# An antibody against a KTSC domain: reading the interface

A tryptophan stands out in this binding site, set in a helix and accompanied by a stretch of strand and several loops. It belongs to the target, a KTSC domain-containing protein from Aphanizomenonaceae, and the binder is an antibody Fv. All structures and outcomes here are computational predictions from a structural model, plausible but not measured or verified by experiment.

Target sequence: MQLIGYDADSQILQVEFQSGEVYQYFDVEAETWEDFHSADSIGEFSNQQIKGNYECDCIDNIYDEDY

Starting design: VH: QVQLQESGPGLVKPSETLSLTCTVSGGSISLSSSSWGWIRQPPGKGLEWIGSIYYGVRTDYNPSLKSRVTISVDTSKNQFSLKMNSMTAADTAVYYCAREFSPDDKFVYFGFFIIFEYWGQGTLVTVSS VL: QSALTQPPSVSGAPGQRVAISCTGSSAYTNSNFNVHWYQQLPRTAPKLLIYGNNRRPSGVPDRFSGSQSGTSASLVITGLQPEDEADYFCQSFLFSEDAVVFGTGTKVTVL

The predicted pose of the binder on its target:
């Protein structure tokens, strides 16, 4: 994981992995987001609390192109 | 366009506390999905990250400086600030504030892909008796 | 050691190609090595030049390019111009220290 984002209005947690793949996890409550960014280990929290616990989708690019 | 300007004293005595403020214009700290950082550069030397503040989320510090550094935000003035205790001659440097890159303005981000997109002009802080 | 190591200086004539290496120590890992580059003109603040190893922000000329392999990265300047004479810094994140780390810096001299 290299970038982690959250939108409280849509309840989407977005994770960019080192591969460049971006996943959106749906119906993630704001309390889970606060637990996530406050965790002692971000990687352990993701594996235990996020992965496999939410419906998700893989999306394309989240960056503005300049190449 | 977002612009950043450092302000504070140019001279600090040894053992005293440095206080610097970065004023942000052309954008709002409280409404931005971006993070905000402090970086320093001793004269003629390289760059050293001091810390970053993710407003409403967390503050991260360089471990070598963490015990004496505090970064904070004043949303009413659209400013973020650096306090560094116990200053020594080794802390003489140009201090920069910066806005960190954010892929969009919808999500609040944190992570390990930290990029300093916009920089202030820098302010020289000399530590001398 | 945890540094990002760069050559202290490189030089080239106008129109030539120069390359600047940025090498992570054994503390860096291949899976987490993302490098950003900054140009610092004399007496100015650094400016973002390349991010995410090879992505160029709007307004940066296409003669600047970046690449990464393993725990090593490279900034390449083609068609070297007098205004490219500056200091160049790489930057990454060191997970073992939870810290942003800047490279040692490289001075580019245009002959």
């Amino acid at each position: 994981m290299q970038l982690i984002g959250y939108d409280a209005d849509s309840q989407i947690l977005q994770v960019e992995f080192q591969s460049g793949e971006v996943y959106q996890y749906f119906d993630v409550e704001a309390e889970t987001w606060e637990d996530f960014h406050s965790a002692d280990s971000i990687g352990e929290f993701s594996n235990q609390q996020i992965k496999g616990n939410y419906e998700c989708d893989c999306i394309d690019n989240i960056y503005d192109e300049d190449y | 366009q977002v612009q950043l300007q450092e302000s504070g004293p140019g001279l600090v005595k040894p053992s005293e506390t440095l206080s610097l403020t970065c004023t942000v214009s052309g954008g709002s700290i409280s409404l931005s999905s971006s993070s905000w950082g402090w970086i320093r550069q001793p004269p003629g030397k390289g760059l050293e990250w001091i810390g970053s503040i993710y407003y409403g989320v967390r503050t991260d510090y360089n471990p070598s400086l963490k015990s004496r550094v505090t970064i904070s935000v004043d949303t009413s003035k659209n400013q973020f600030s650096l306090k560094m205790n116990s200053m020594t001659a080794a802390d003489t440097a140009v201090y920069y504030c910066a806005r960190e890159f954010s892929p969009d303005d919808k999500f609040v981000y944190f992570g390990f892909f930290i990029i300093f997109e916009y920089w202030g002009q820098g302010t020289l802080v000399t530590v001398s008796s | 050691q945890s540094a990002l190591t760069q050559p202290p200086s490189v030089s080239g004539a106008p129109g030539q190609r120069v390359a600047i290496s940025c090498t992570g120590s054994s503390a860096y890992t291949n899976s987490n090595f993302n490098v950003h580059w900054y140009q610092q003109l004399p007496r100015t603040a650094p400016k973002l030049l390349i991010y995410g190893n090879n992505r160029r922000p709007s307004g940066v000329p296409d003669r600047f390019s970046g690449s990464q392999s393993g725990t090593s990265a490279s900034l390449v300047i083609t068609g070297l111009q007098p205004e490219d004479e500056a200091d160049y810094f790489c930057q990454s994140f060191l997970f073992s220290e939870d810290a942003v780390v800047f490279g040692t810096g490289t001075k580019v001299t245009v002959l």

Antibody residues carry the prefix H: (heavy chain) or L: (light chain) and are numbered sequentially along each chain. Residues without a prefix are the target's.

At the start, CDR-H3 runs along the target, making backbone hydrogen bonds with Gln2, Ile4 and Tyr6 and reaching the helical Trp33 and His37. Each step makes one substitution in the parent, the best design so far, and is judged against it.

## CDR-H3 around Gln2

Step 1 is H:F113G. H:Phe113 packs against Gln2 and Tyr63 and shares a backbone hydrogen bond with Gln2. The variant is expected to be a much weaker binder, and the model cannot place it with confidence. Glycine removes the ring and loosens the backbone, probably undermining both packing and hydrogen bonding.

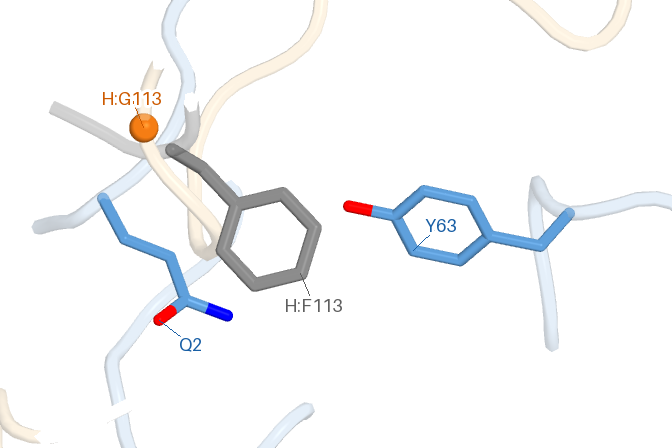
H:F113G laid onto the parent's pose near Gln2 and Tyr63, with the old side chain gray, the new residue orange and target residues blue. Throughout, dashed lines are the polar contacts of just the one model drawn; the text counts only contacts that most of the models share.

Step 2, H:F112P, replaces the neighboring phenylalanine, which also lies against Gln2 and bonds to its backbone. The modelled interface improves, and this variant becomes the parent. H:Pro112 keeps the packing but gives up the hydrogen bond. Proline restricts the backbone, so it may repay that loss by holding the loop in a suitable shape.

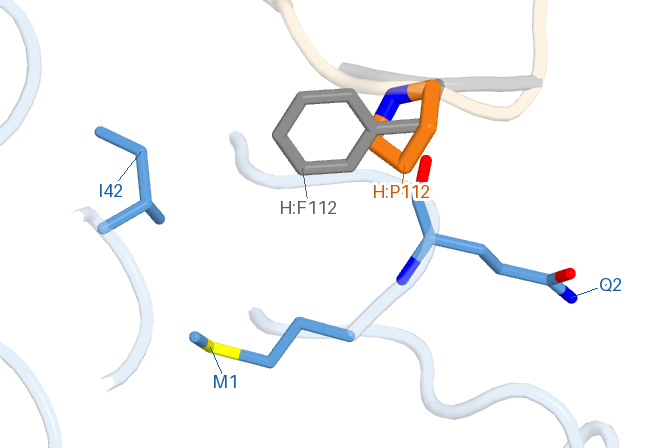
H:F112P with the target's Met1, Gln2 and Ile42.

## CDR-H3 and the light chain near the target's loops

Step 3 makes H:D104N at a CDR-H3 aspartate with no stable target contact. It comes out far behind in the prediction. The asparagine only grazes Ile62, while H:Lys106 stops packing on Asp7 and H:Phe113 loses its backbone bond to Gln2. Since the two side chains are similar in shape, the negative charge may help organize the loop.

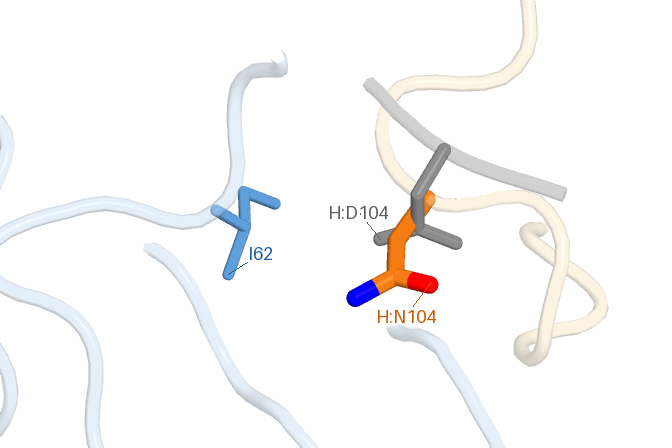
H:D104N with the target's Ile62.

In step 4, L:N34R replaces a CDR-L1 asparagine that hydrogen-bonds to Gln2. This is predicted to weaken binding greatly. The arginine forms a salt bridge with Glu16 and packs on Tyr63, but the pose shifts. H:Tyr55 picks up His37 and H:Ile115 picks up Tyr63, while H:Val57, H:Pro103 and H:Pro112 lose their packing on His37, Leu3 and Gln2, respectively. The long side chain probably does not fit the original arrangement.

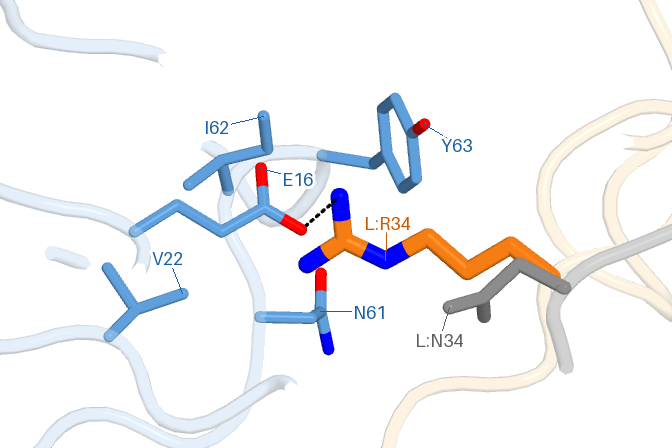
L:N34R, with the parent laid onto the new pose, among Glu16, Val22, Asn61, Ile62 and Tyr63.

Step 5 tests L:F95Y in CDR-L3, where the phenylalanine just brushes Met1 and Gln18. The result is expected to be a stronger binder and is carried forward. L:Tyr95 now packs against Gln18. Keeping the ring while adding a hydroxyl plausibly suits this polar neighborhood.

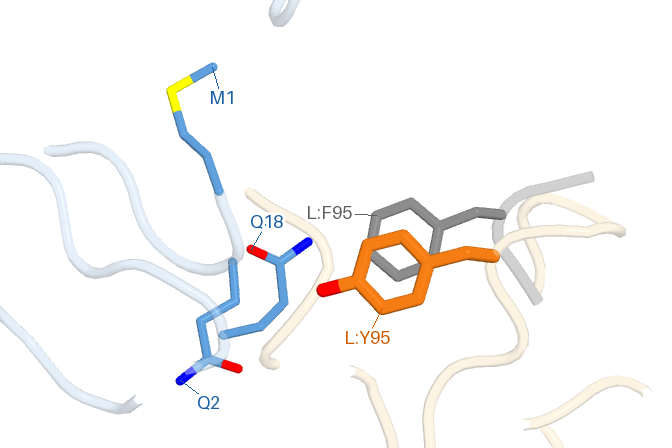
L:F95Y with the target's Met1, Gln2 and Gln18.

## The heavy chain, the helical patch and Tyr63

Step 6 is H:F110V. H:Phe110 bonds to the backbone of Ile4 and packs against Ile4, Trp33, His37 and Ile42. The modelled interface deteriorates sharply. Valine retains both interactions with Ile4 but none with the three helical residues, and H:Val57 loses a backbone hydrogen bond to His37. Valine appears too short to span strand and helix.

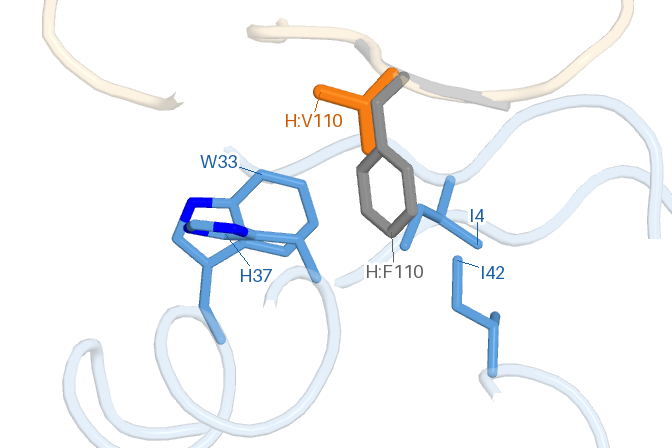
H:F110V with the target's Ile4, Trp33, His37 and Ile42.

In step 7, H:F101L changes a CDR-H3 ring that rests on Tyr63. The variant comes out behind in the prediction. Leucine packs on Tyr67 instead, suggesting that aromatic packing with Tyr63 is worth more than this alternative hydrophobic contact.

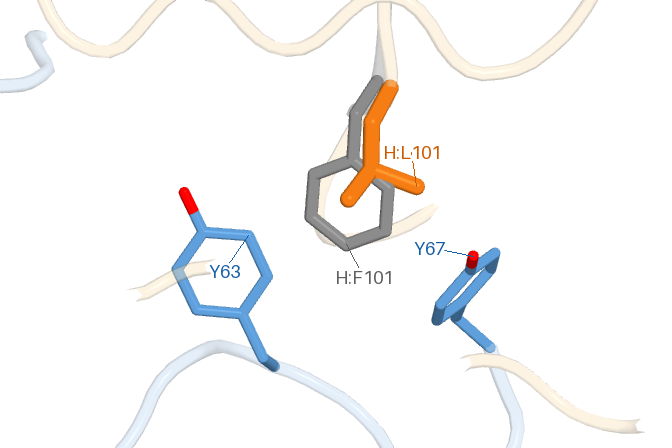
H:F101L with the target's Tyr63 and Tyr67.

Step 8 introduces H:S102N next door, where the serine has no consistent contact with the target. It is predicted to strengthen binding and joins H:F112P and L:F95Y in the parent. The asparagine makes no consistent contact either, so the contacts leave the gain unexplained.

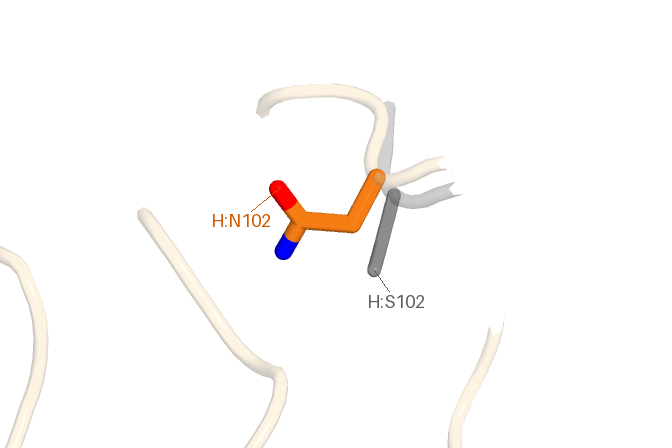
H:S102N, with no target residue near enough to draw.

Step 9 applies H:F110V to this new parent, whose phenylalanine still bonds to Ile4 and packs on Ile4, Trp33, His37 and Ile42. Again the variant is expected to be a much weaker binder. Valine holds only Ile4, and the hydrogen bonds from H:Val57 to His37 and from L:Asn34 to the Gln18 backbone disappear. The ring's reach seems to matter in both backgrounds.

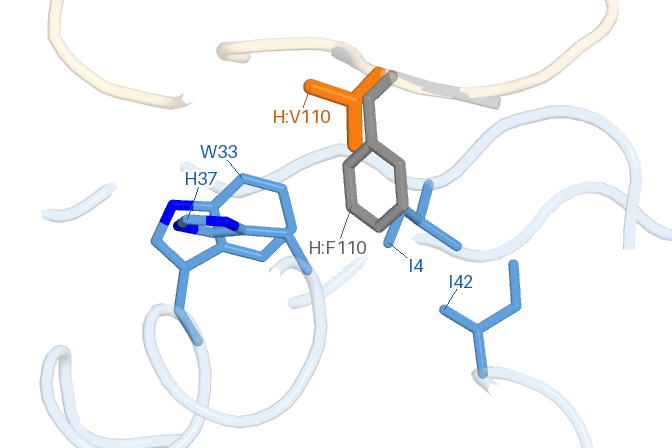
H:F110V in the updated parent, with Ile4, Trp33, His37 and Ile42.

## CDR-H1 and CDR-L1

Step 10, H:S33V, alters a CDR-H1 serine that has no steady hold on the target. The modelled interface deteriorates markedly. Valine adds no contact of its own. H:Lys106 gains a salt bridge with Asp7, but H:Val108 leaves Trp33 and L:Asn34 loses its bond to Gln18. The effect is presumably indirect, perhaps because a branched, nonpolar side chain disturbs nearby loops.

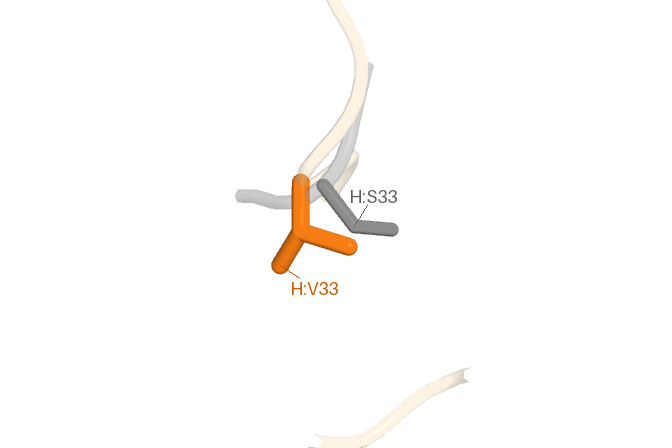
H:S33V, with no target residue within drawing range.

Step 11 returns to L:N34R, with L:Asn34 now hydrogen-bonded to both Gln2 and the Gln18 backbone. The variant falls far behind in the prediction, and no reliable pose emerges. As in step 4, arginine seems too large for a position that a short amide serves well.

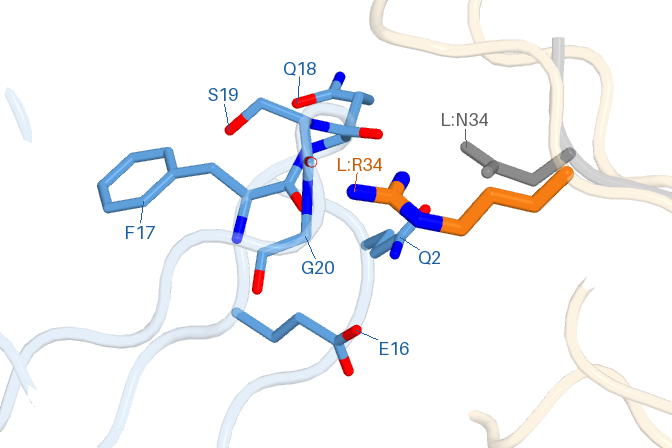
L:N34R laid onto the parent's pose, near Gln2, Glu16, Phe17, Gln18, Ser19 and Gly20.

## CDR-H3 and the light-chain framework

Step 12 revisits H:D104N, where the aspartate still lacks a stable target contact. The substitution is predicted to weaken binding severely. Asparagine merely skims Glu65 and Tyr67. H:Lys106 again loses its packing on Asp7, and the bonds from H:Val57 to His37 and from L:Asn34 to Gln18 vanish. Such scattered losses fit a structural role for the aspartate.

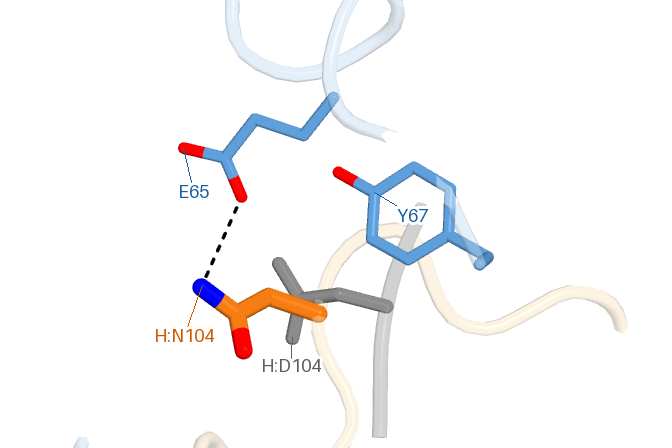
H:D104N with the target's Glu65 and Tyr67.

Step 13 makes H:I115P at another CDR-H3 position with no lasting target contact. This variant is expected to be a far weaker binder. Proline makes no such contact either. H:Ile114 gains packing on Leu3, but H:Pro103 leaves Ile62, and hydrogen bonds from H:Val57 to His37 and from L:Arg55 to Asn61 are lost. Here proline probably forces an unsuitable loop shape.

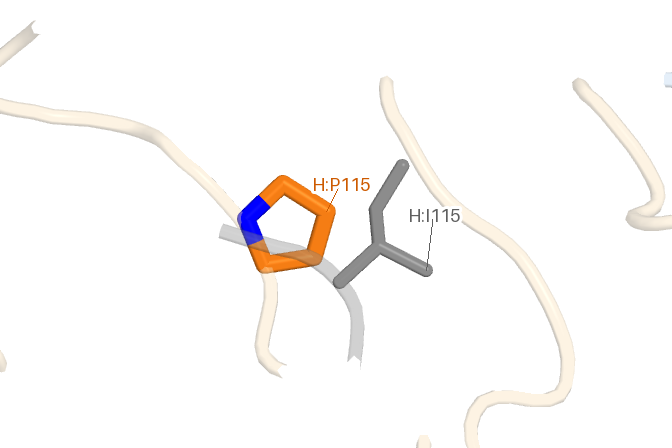
H:I115P, with no target residue close enough to show.

In step 14, H:Y109T replaces a tyrosine that lies over Leu3 and Gly5 and hydrogen-bonds to Gln14. The modelled interface deteriorates drastically, leaving the pose uncertain. Glycine has no side chain, so it leaves room for a flat ring against the strand. Threonine keeps a hydroxyl but is probably too short to cover that space or reach Gln14.

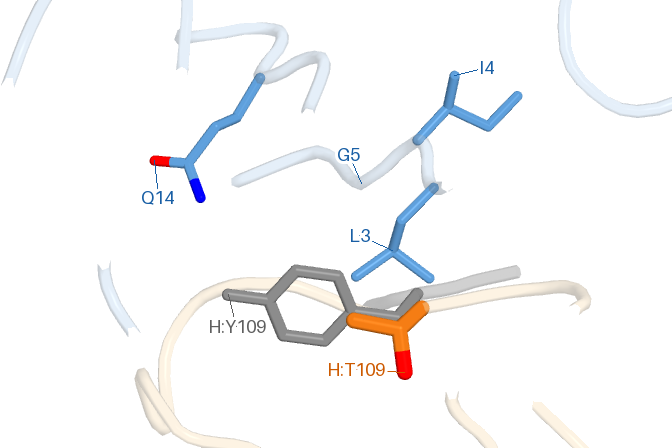
H:Y109T with the target's Leu3, Ile4, Gly5 and Gln14.

Step 15 is L:Y51V, at a framework tyrosine that packs on Tyr63. It comes out a long way behind in the prediction. Valine has no stable target contact. Although H:Phe113 gains packing on Leu3, H:Val57, H:Lys106 and L:Asn34 lose interactions with His37, Asp7 and Gln18, respectively. The framework ring likely helps seat the whole antibody.

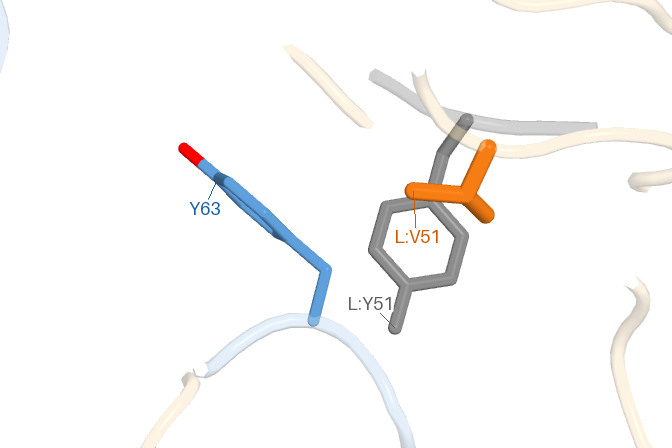
L:Y51V, with the parent laid onto the new pose, beside Tyr63.

## What this target wants from a binder

The best design is the one from step 8, combining H:F112P, L:F95Y and H:S102N. It is expected to be a much stronger binder than the starting antibody, and its interface is modelled with confidence. In this complex, L:Tyr95 also hydrogen-bonds to the backbone of Met1.

Final design: VH: QVQLQESGPGLVKPSETLSLTCTVSGGSISLSSSSWGWIRQPPGKGLEWIGSIYYGVRTDYNPSLKSRVTISVDTSKNQFSLKMNSMTAADTAVYYCAREFNPDDKFVYFGPFIIFEYWGQGTLVTVSS VL: QSALTQPPSVSGAPGQRVAISCTGSSAYTNSNFNVHWYQQLPRTAPKLLIYGNNRRPSGVPDRFSGSQSGTSASLVITGLQPEDEADYFCQSFLYSEDAVVFGTGTKVTVL

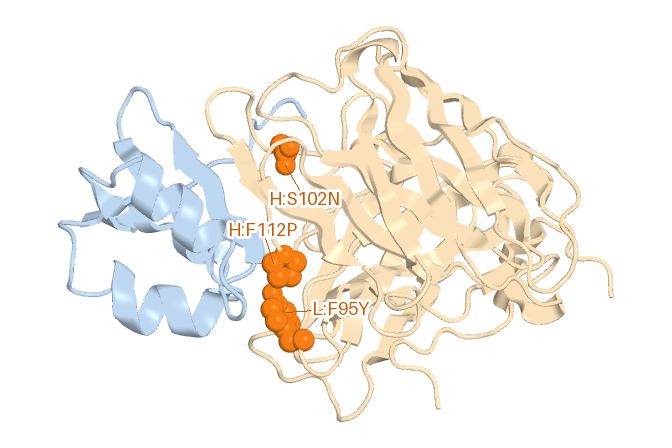
The whole final complex, with the target pale blue, the binder pale orange and side chains that differ from the start as orange spheres.

The predictions favor a CDR-H3 that pairs with the target's backbone at Gln2, Ile4 and Tyr6 and covers the surrounding surface with aromatic side chains. H:Tyr109 spans Leu3, Gly5 and Gln14, H:Phe110 reaches Trp33, His37 and Ile42, and H:Phe113 lies against Gln2. Tyr63 is best met by the rings of H:Phe101 and L:Tyr51. Near Gln2 and Gln18, the model prefers the short amide of L:Asn34, the polar ring of L:Tyr95 and the rigid H:Pro112.

Positions without steady contacts matter too: the predictions favor keeping H:Asp104, H:Ser33 and H:Ile115, and using asparagine at H:102. They argue against shrinking the rings that meet the strand, the helical patch or Tyr63, against proline at H:115, and against arginine at L:34, even when it offers a salt bridge.